# Binding an aromatic patch on a Streptomyces RICIN domain-containing protein

The binder covered a surface where tryptophans and a tyrosine on the target's strands met a methionine and an isoleucine from a helical segment, with polar and charged residues nearby. The target was a RICIN domain-containing protein from Streptomyces, and the binder a helical miniprotein of 67 residues. All structures and effects on binding were computed, and none was measured.

Target sequence: MRIATSKSRLLATVAAGSALTFVLSGTAHADRPDVYVQQLATGHCLTFNNGGMYAGSCNNGLANSFYEKELGNDYVQYVYNGQGNTCLGMNSSNDDTVGAWPCDAGYESIWWRDRRSGGIGAKLWNQFSMIANRADQCLDAGPDGRLVTAGCNDGGYQRWSARNR

Starting binder: MSQLEFLALIMGLYRDAPPEEREDLRKLYKKFAKMSPKEFDEFFQKNPEELLSFLKNPKPKDIFKFF

Modelled complex:
Amino acid sequence: MRIATSKSRLLATVAAGSALTFVLSGTAHADRPDVYVQQLATGHCLTFNNGGMYAGSCNNGLANSFYEKELGNDYVQYVYNGQGNTCLGMNSSNDDTVGAWPCDAGYESIWWRDRRSGGIGAKLWNQFSMIANRADQCLDAGPDGRLVTAGCNDGGYQRWSARNR
Amino acid sequence: MSQLEFLALIMGLYRDAPPEEREDLRKLYKKFAKMSPKEFDEFFQKNPEELLSFLKNPKPKDIFKFF
């Protein structure tokens, strides 16, 4: 088994080589370096343009290009590929605004990817909400594409799929 | 078990919990999220039986053991 240089897939004590070590808890996923992040209800994609993030056309070239960074156990970041240190994040100075956030500035840019609600796509639970008493804060956008966190539900406006570009 | 694995387990409990149980789960989440990885490892080493027991059958009502 190949051990990642950091964090270990944690369970990298190489022993018997339980192949894939699938019997252990936690789901390991590889980073995906160039994805669309697409909303189920609208077909819109995460977009970074002119200093702002929103859900819009998926035909926007580099503006739709994100790196899905796996932190382990369905914790992820979505890193914009066109500019350094630019992650999808909740603005901690605002109740529900979502946009560009530094990738190394805390839980604001860390999302828990919840796939258990069934159907296509996953809910993305903002992890700053867990430590700041803003519970039930899932990534959302209405038809106008303005990104927010909102009370978590099972609707298609809160279901997001990362797809290789 | 890593800190991130434990936090993810709490997230699963939180997602499925009724509203009246969620505040205590969030307090638990915050407690463990504030630890450094080293502090978490030390806590786990001092409380291995309680952590392992909880992990085998995680229930919100059993979290008081960690406060």

The binder's first helix ran from target L71 and Y75 across W112 and W125 to R116, while its second lay against target M130, I131 and Y107. Each mutant was made from, and compared with, the current lead, initially this starting design.

## 1. L4W, L7Y, A8V

These substitutions were predicted to impair binding severely. Binder L4 had rested on target L71, G72 and Y75, and the backbone at L7 and A8 had hydrogen-bonded to that tyrosine. No reliable pose emerged, perhaps because the larger side chains crowded it.

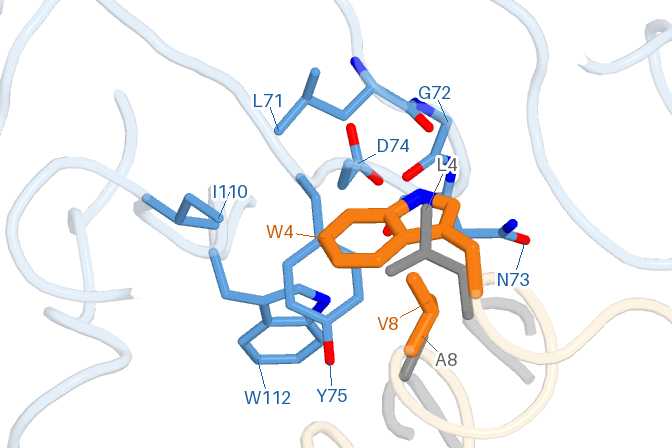
L4W and A8V overlaid on the lead's pose near target L71, N73 and Y75, with old side chains gray, new ones orange and target residues blue. Each close-up shows one of several predicted models, with close polar atoms joined by dashes; the text goes by what most predictions agree on, which may be fewer bonds.

## 2. L4Q, Y14R, R15F

In the model, this mutant seemed to hurt binding badly. Binder Y14 and R15 had both leaned on target W125, with R15 also salt-bridged to target D114. Losing that ring and ion pair, along with the hydrophobic leucine, could explain why the binder found no definite position.

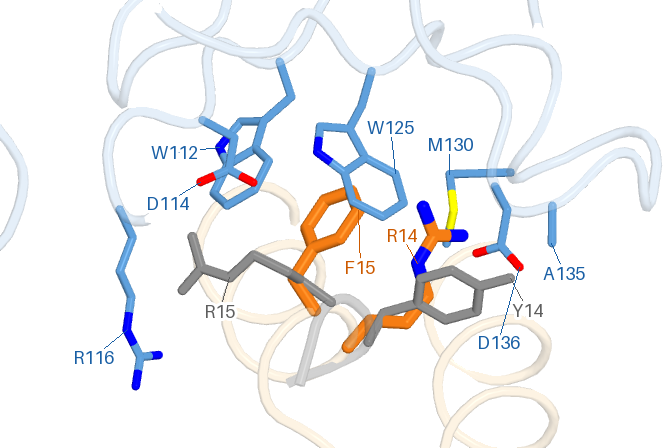
R15F and Y14R overlaid on the lead's pose beside target D114, W125 and M130.

## 3. A8Y, R15Y

The two tyrosines made predicted binding far worse. The small binder A8 had sat against target N73 and Y75, where a ring may not fit, and tyrosine could not reproduce the salt bridge from R15 to target D114. The mutant's placement was uncertain.

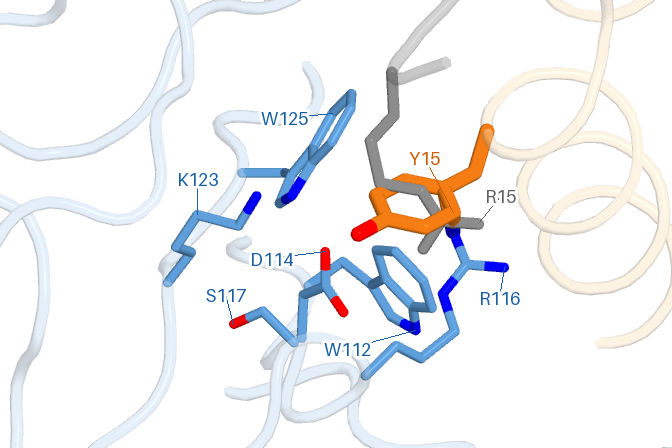
R15Y with target W112, D114, R116 and W125.

## 4. L4A, E5R, R15Q

The computed result was much poorer binding, with no dependable pose. Alanine shortened the side chain facing target L71, arginine reversed the charge beside target N73, and glutamine removed the charge paired with target D114. Any of these might have contributed.

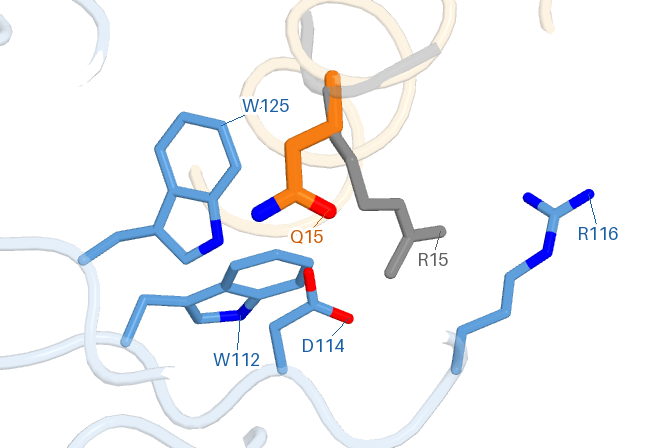
R15Q overlaid on the lead's pose among target W112, D114, R116 and W125.

## 5. L4M, Y14K, A33L

This combination was expected to impair binding greatly, and its pose was unresolved. Methionine kept binder position 4 hydrophobic, but lysine replaced the ring that had covered target W125 and M130. Leucine may also have been too bulky where the A33 backbone had bonded to target Y107.

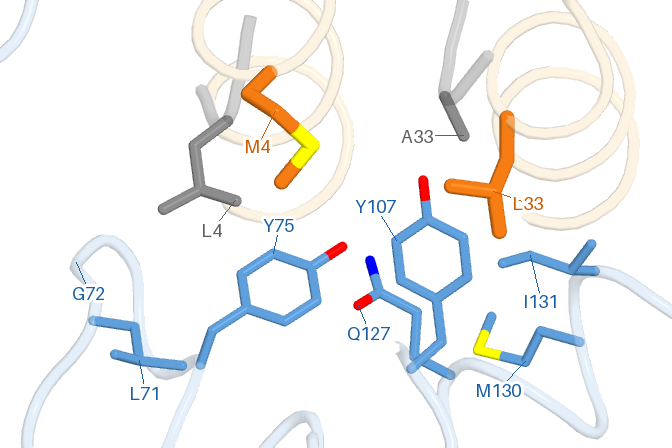
L4M and A33L with target L71, Y75, Y107 and I131.

## 6. R22Y, Y29T

The pair appeared to hurt modelled binding severely, leaving no clear docking. Binder R22 had paired with target D136, while Y29 had hydrogen-bonded to target Y75 and Q127 and lain against M130 and I131. Threonine was probably too short to span those residues.

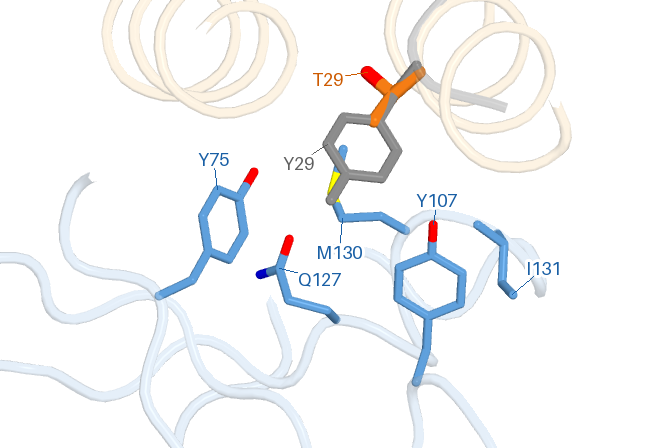
Y29T overlaid on the lead's pose near target Y75, Q127, M130 and I131.

## 7. R15Y, R26Q

Replacing these arginines made predicted binding much weaker and the pose uncertain. Binder R15 had stretched over target W112 and W125, and R26 along target M130, N133 and A135. Arginine offers a long packing surface as well as charge, and both may have been missed.

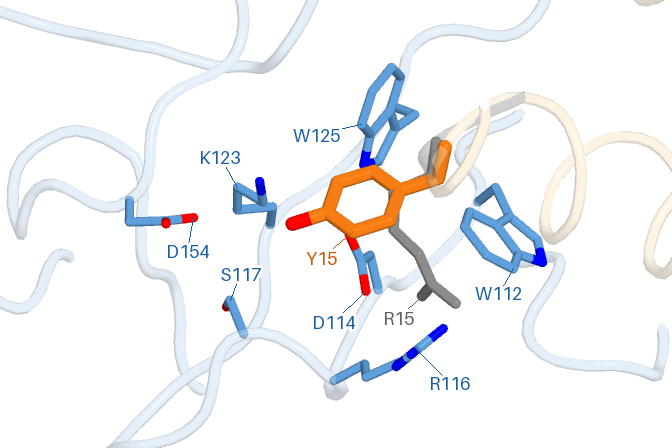
R15Y overlaid on the lead's pose beside target W112, D114 and W125.

## 8. S2Q, L7W

Here predicted binding was essentially unaffected. Binder position 2 had no lasting contact before or after. W7 kept the backbone hydrogen bond to target Y75 and added packing against Y75 and Y107. The pose shifted, so that binder Y14 bonded to target Q137 and A33 met target I131, but R22 lost target D136. Gains and losses may have cancelled, and the substitutions were not kept.

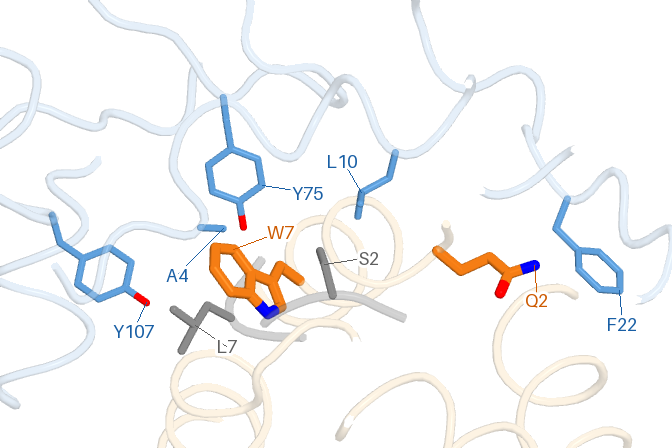
L7W and S2Q with target A4, L10, F22, Y75 and Y107.

## 9. E5Y, Y29D

These changes were predicted to impair binding sharply, and no convincing complex formed. Binder E5 had touched only target N73. Aspartate at position 29 removed a ring and offered a charge to the hydrophobic target M130 and I131, a plausible cause, though not an isolated one.

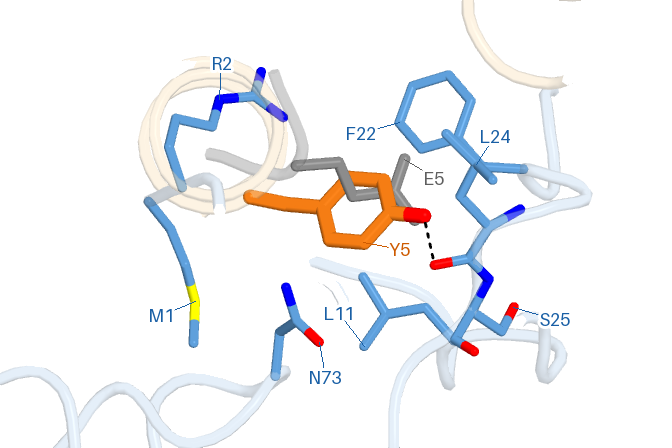
E5Y with target residues including F22, L24 and N73.

## 10. L7F, R22L, R26M

This more hydrophobic mutant seemed far worse in the prediction. It enlarged the residue beside target Y75, removed the partner of target D136, and took away the polar arginine tip near target N133. Without a trustworthy pose, the cause remained open.

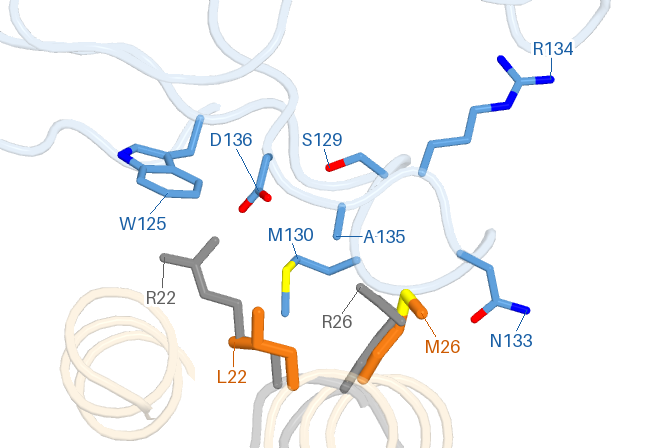
R26M and R22L overlaid on the lead's pose near target M130, N133 and D136.

## 11. A8K, D16E, R26N

Together these made computed binding much worse, with no settled pose. Glutamate retained the charge that binder D16 had offered target R116. Lysine, however, may have been too long for the space by target Y75, and asparagine too short to follow target M130 and N133.

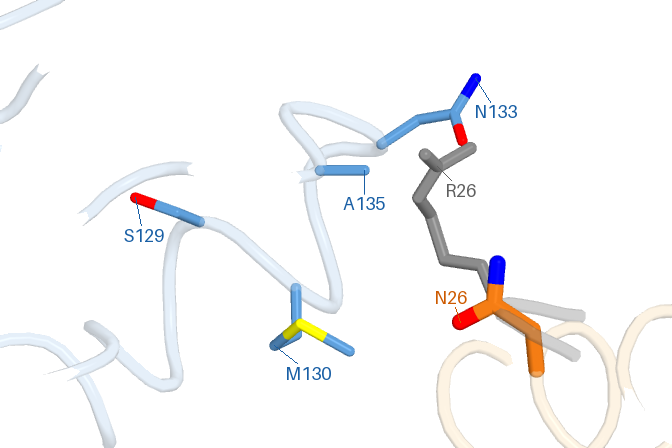
R26N with target S129, M130, N133 and A135.

## 12. Q3K, L4N, Y14F

The outcome was far poorer predicted binding, in a different pose. Binder N4 touched target L71 and I110 and hydrogen-bonded to Q77 and the C103 backbone. Binder position 3, previously free, now grazed target D104 to G106, while F14 had left target W125 and M130 entirely. The missing tyrosine hydroxyl might have mattered, but the move could not be assigned to one substitution.

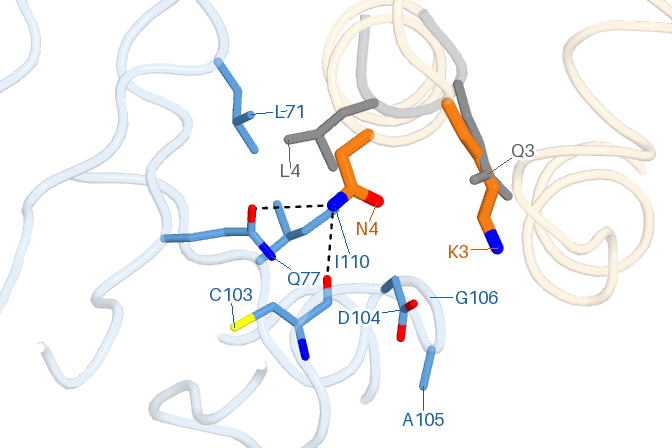
L4N and Q3K near target L71, Q77, C103 and D104, with the old binder overlaid on the new pose.

## 13. D16Y, K30F

These aromatics were expected to impair binding heavily. Tyrosine removed the acid that had paired with target R116, and phenylalanine put a rigid ring where flexible binder K30 had lain on target I131. Either could account for the ill-defined pose.

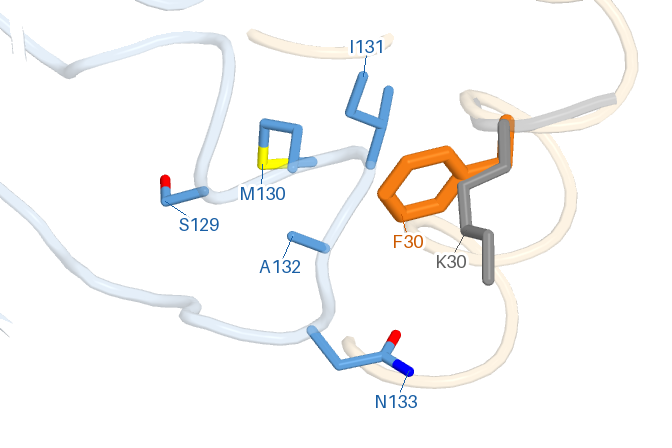
K30F overlaid on the lead's pose beside target M130, I131 and N133.

## 14. A8S, Y29W, K34L

In the model, this set seemed to help binding, and it became the current lead. Binder S8 stayed small, exchanging alanine's backbone bond to target Y75 for hydrogen bonds to target W112 and the N73 backbone. W29 still bonded to target Y75 and covered M130 and I131; it lost the hydrogen bond to Q127 but spread its larger ring against Q127 and Y107. L34 reached target I131, whereas lysine had made no steady contact.

Elsewhere, binder L7 settled against target Y75, and R26 and K30 bonded to the target I131 backbone, although R22 lost its salt bridge. The gain plausibly reflected a closer overall fit, with no single substitution shown to be responsible.

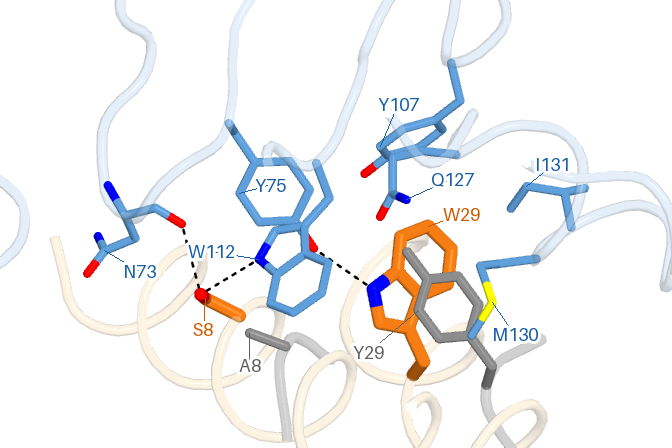
Y29W and A8S with target N73, Y75, Y107, W112 and Q127.

## 15. L4N, D62E

These substitutions made predicted binding better, and both were carried into the current lead. Binder L4 had packed against target L71 and Y75; asparagine kept the Y75 contact and hydrogen-bonded to the L71 backbone, a natural partner for a small amide. Binder E5 also gained packing against target N73, and Y14 against target Q137.

Position 62 stayed clear of the target, making L4N the likelier cause. Its presence in mutant 12 suggested that its effect depended on the accompanying residues.

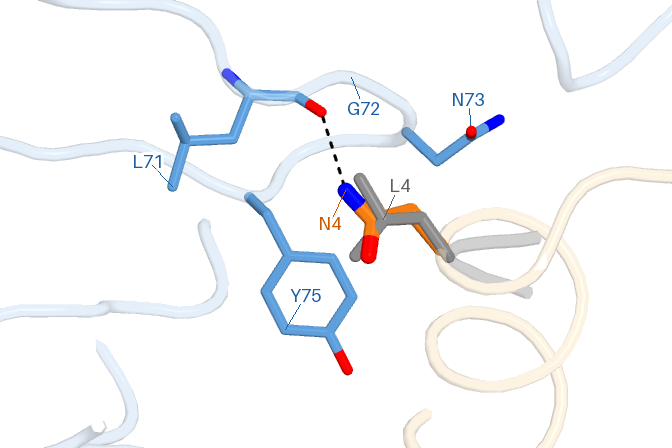
L4N with target L71, G72, N73 and Y75.

## 16. M11R, A33F

The prediction was much poorer binding, without a reliable pose. Binder M11 had nestled among target W112, W125, Q127 and M130, where burying a charge would probably be costly. Phenylalanine also added bulk where A33 had closely approached target Y107.

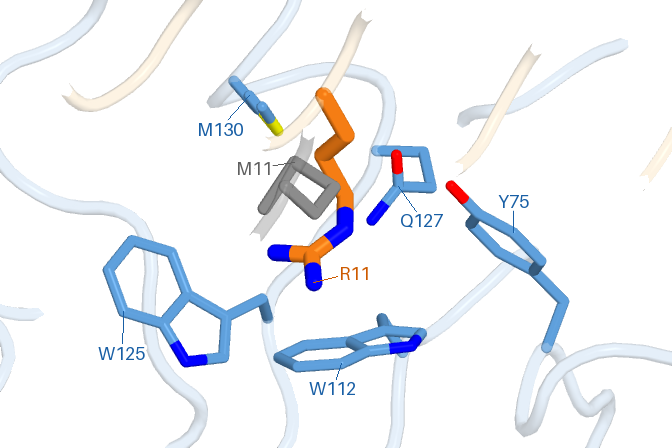
M11R among target Y75, W112, W125, Q127 and M130.

## 17. Y14W, R15F

This pair was predicted to impair binding severely. Tryptophan lacked the hydroxyl with which binder Y14 had presumably bonded to target Q137, and phenylalanine could not pair with target D114. The binder could not be placed with confidence, suggesting that aromatic surface alone was insufficient.

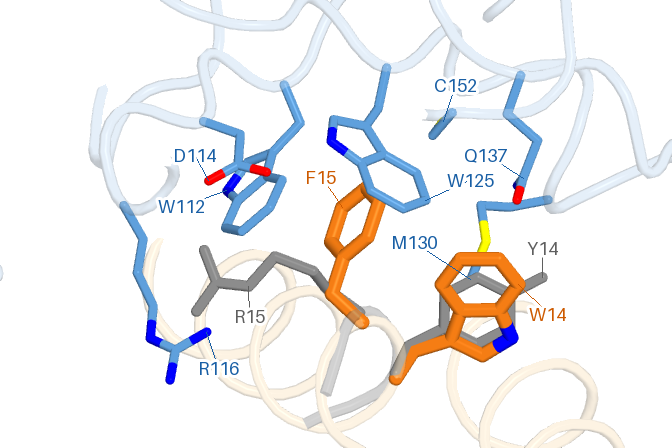
R15F and Y14W overlaid on the lead's pose near target D114, W125 and Q137.

## 18. L7F, A33I

These larger residues appeared to hurt modelled binding greatly. Binder L7 and A33 had lain against target Y75 and Y107 respectively, each making a backbone hydrogen bond. Extra bulk may have prevented that approach, although no clear pose was available to explain why tryptophan at position 7 had been tolerated earlier.

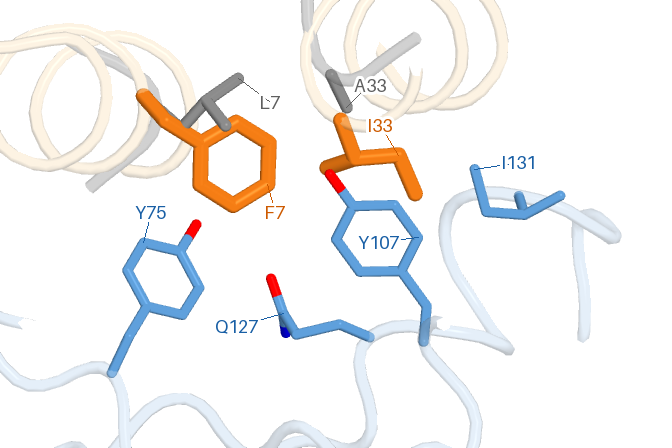
A33I and L7F overlaid on the lead's pose beside target Y75, Y107 and I131.

## 19. M11L, R15Y, D16S

These changes made predicted binding far worse and left the docking unresolved. Binder R15 and D16 had formed neighbouring salt bridges with target D114 and R116, and both charges were now gone. Branched leucine may also have fitted between the target's tryptophans less well than methionine.

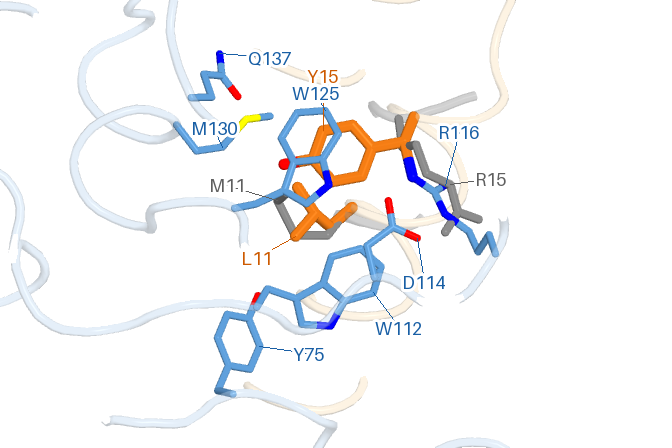
R15Y and M11L with target W112, D114, R116 and W125.

## The resulting design and the target's preferences

The best design was mutant 15, which carried L4N, A8S, Y29W, K34L and D62E. It was predicted to bind better than the start, with a confidently modelled interface.

Final binder: MSQNEFLSLIMGLYRDAPPEEREDLRKLWKKFALMSPKEFDEFFQKNPEELLSFLKNPKPKEIFKFF

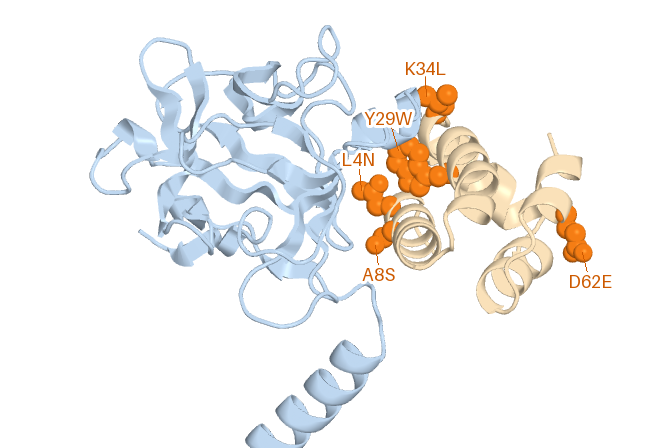
The final complex, with the target pale blue, the binder pale orange and side chains differing from the start as orange spheres.

The predictions favored a hydrophobic centre with well-placed polar groups: flexible binder M11 against target W112 and W125, Y14 reaching target W125 and Q137, and a large hydrogen-bonding aromatic, W29, between target Y75, Y107 and M130. Beside it, they favored complementary charges, with binder R15 and D16 facing target D114 and R116, and the long R26 and K30 bonding to the target backbone around I131.

Where the helices came close to the target, compact residues were preferred: asparagine at binder position 4, serine at 8 and alanine at 33. The binder's R22 salt bridge appeared dispensable, and neither L34 nor E62 was a steady contact in the final model.

The predictions disfavored combinations that put bulk at binder position 8 or 33, placed charge at 11, 14 or 29, or replaced R15 or R26. Because every mutant combined substitutions, these preferences for individual positions remained inferences.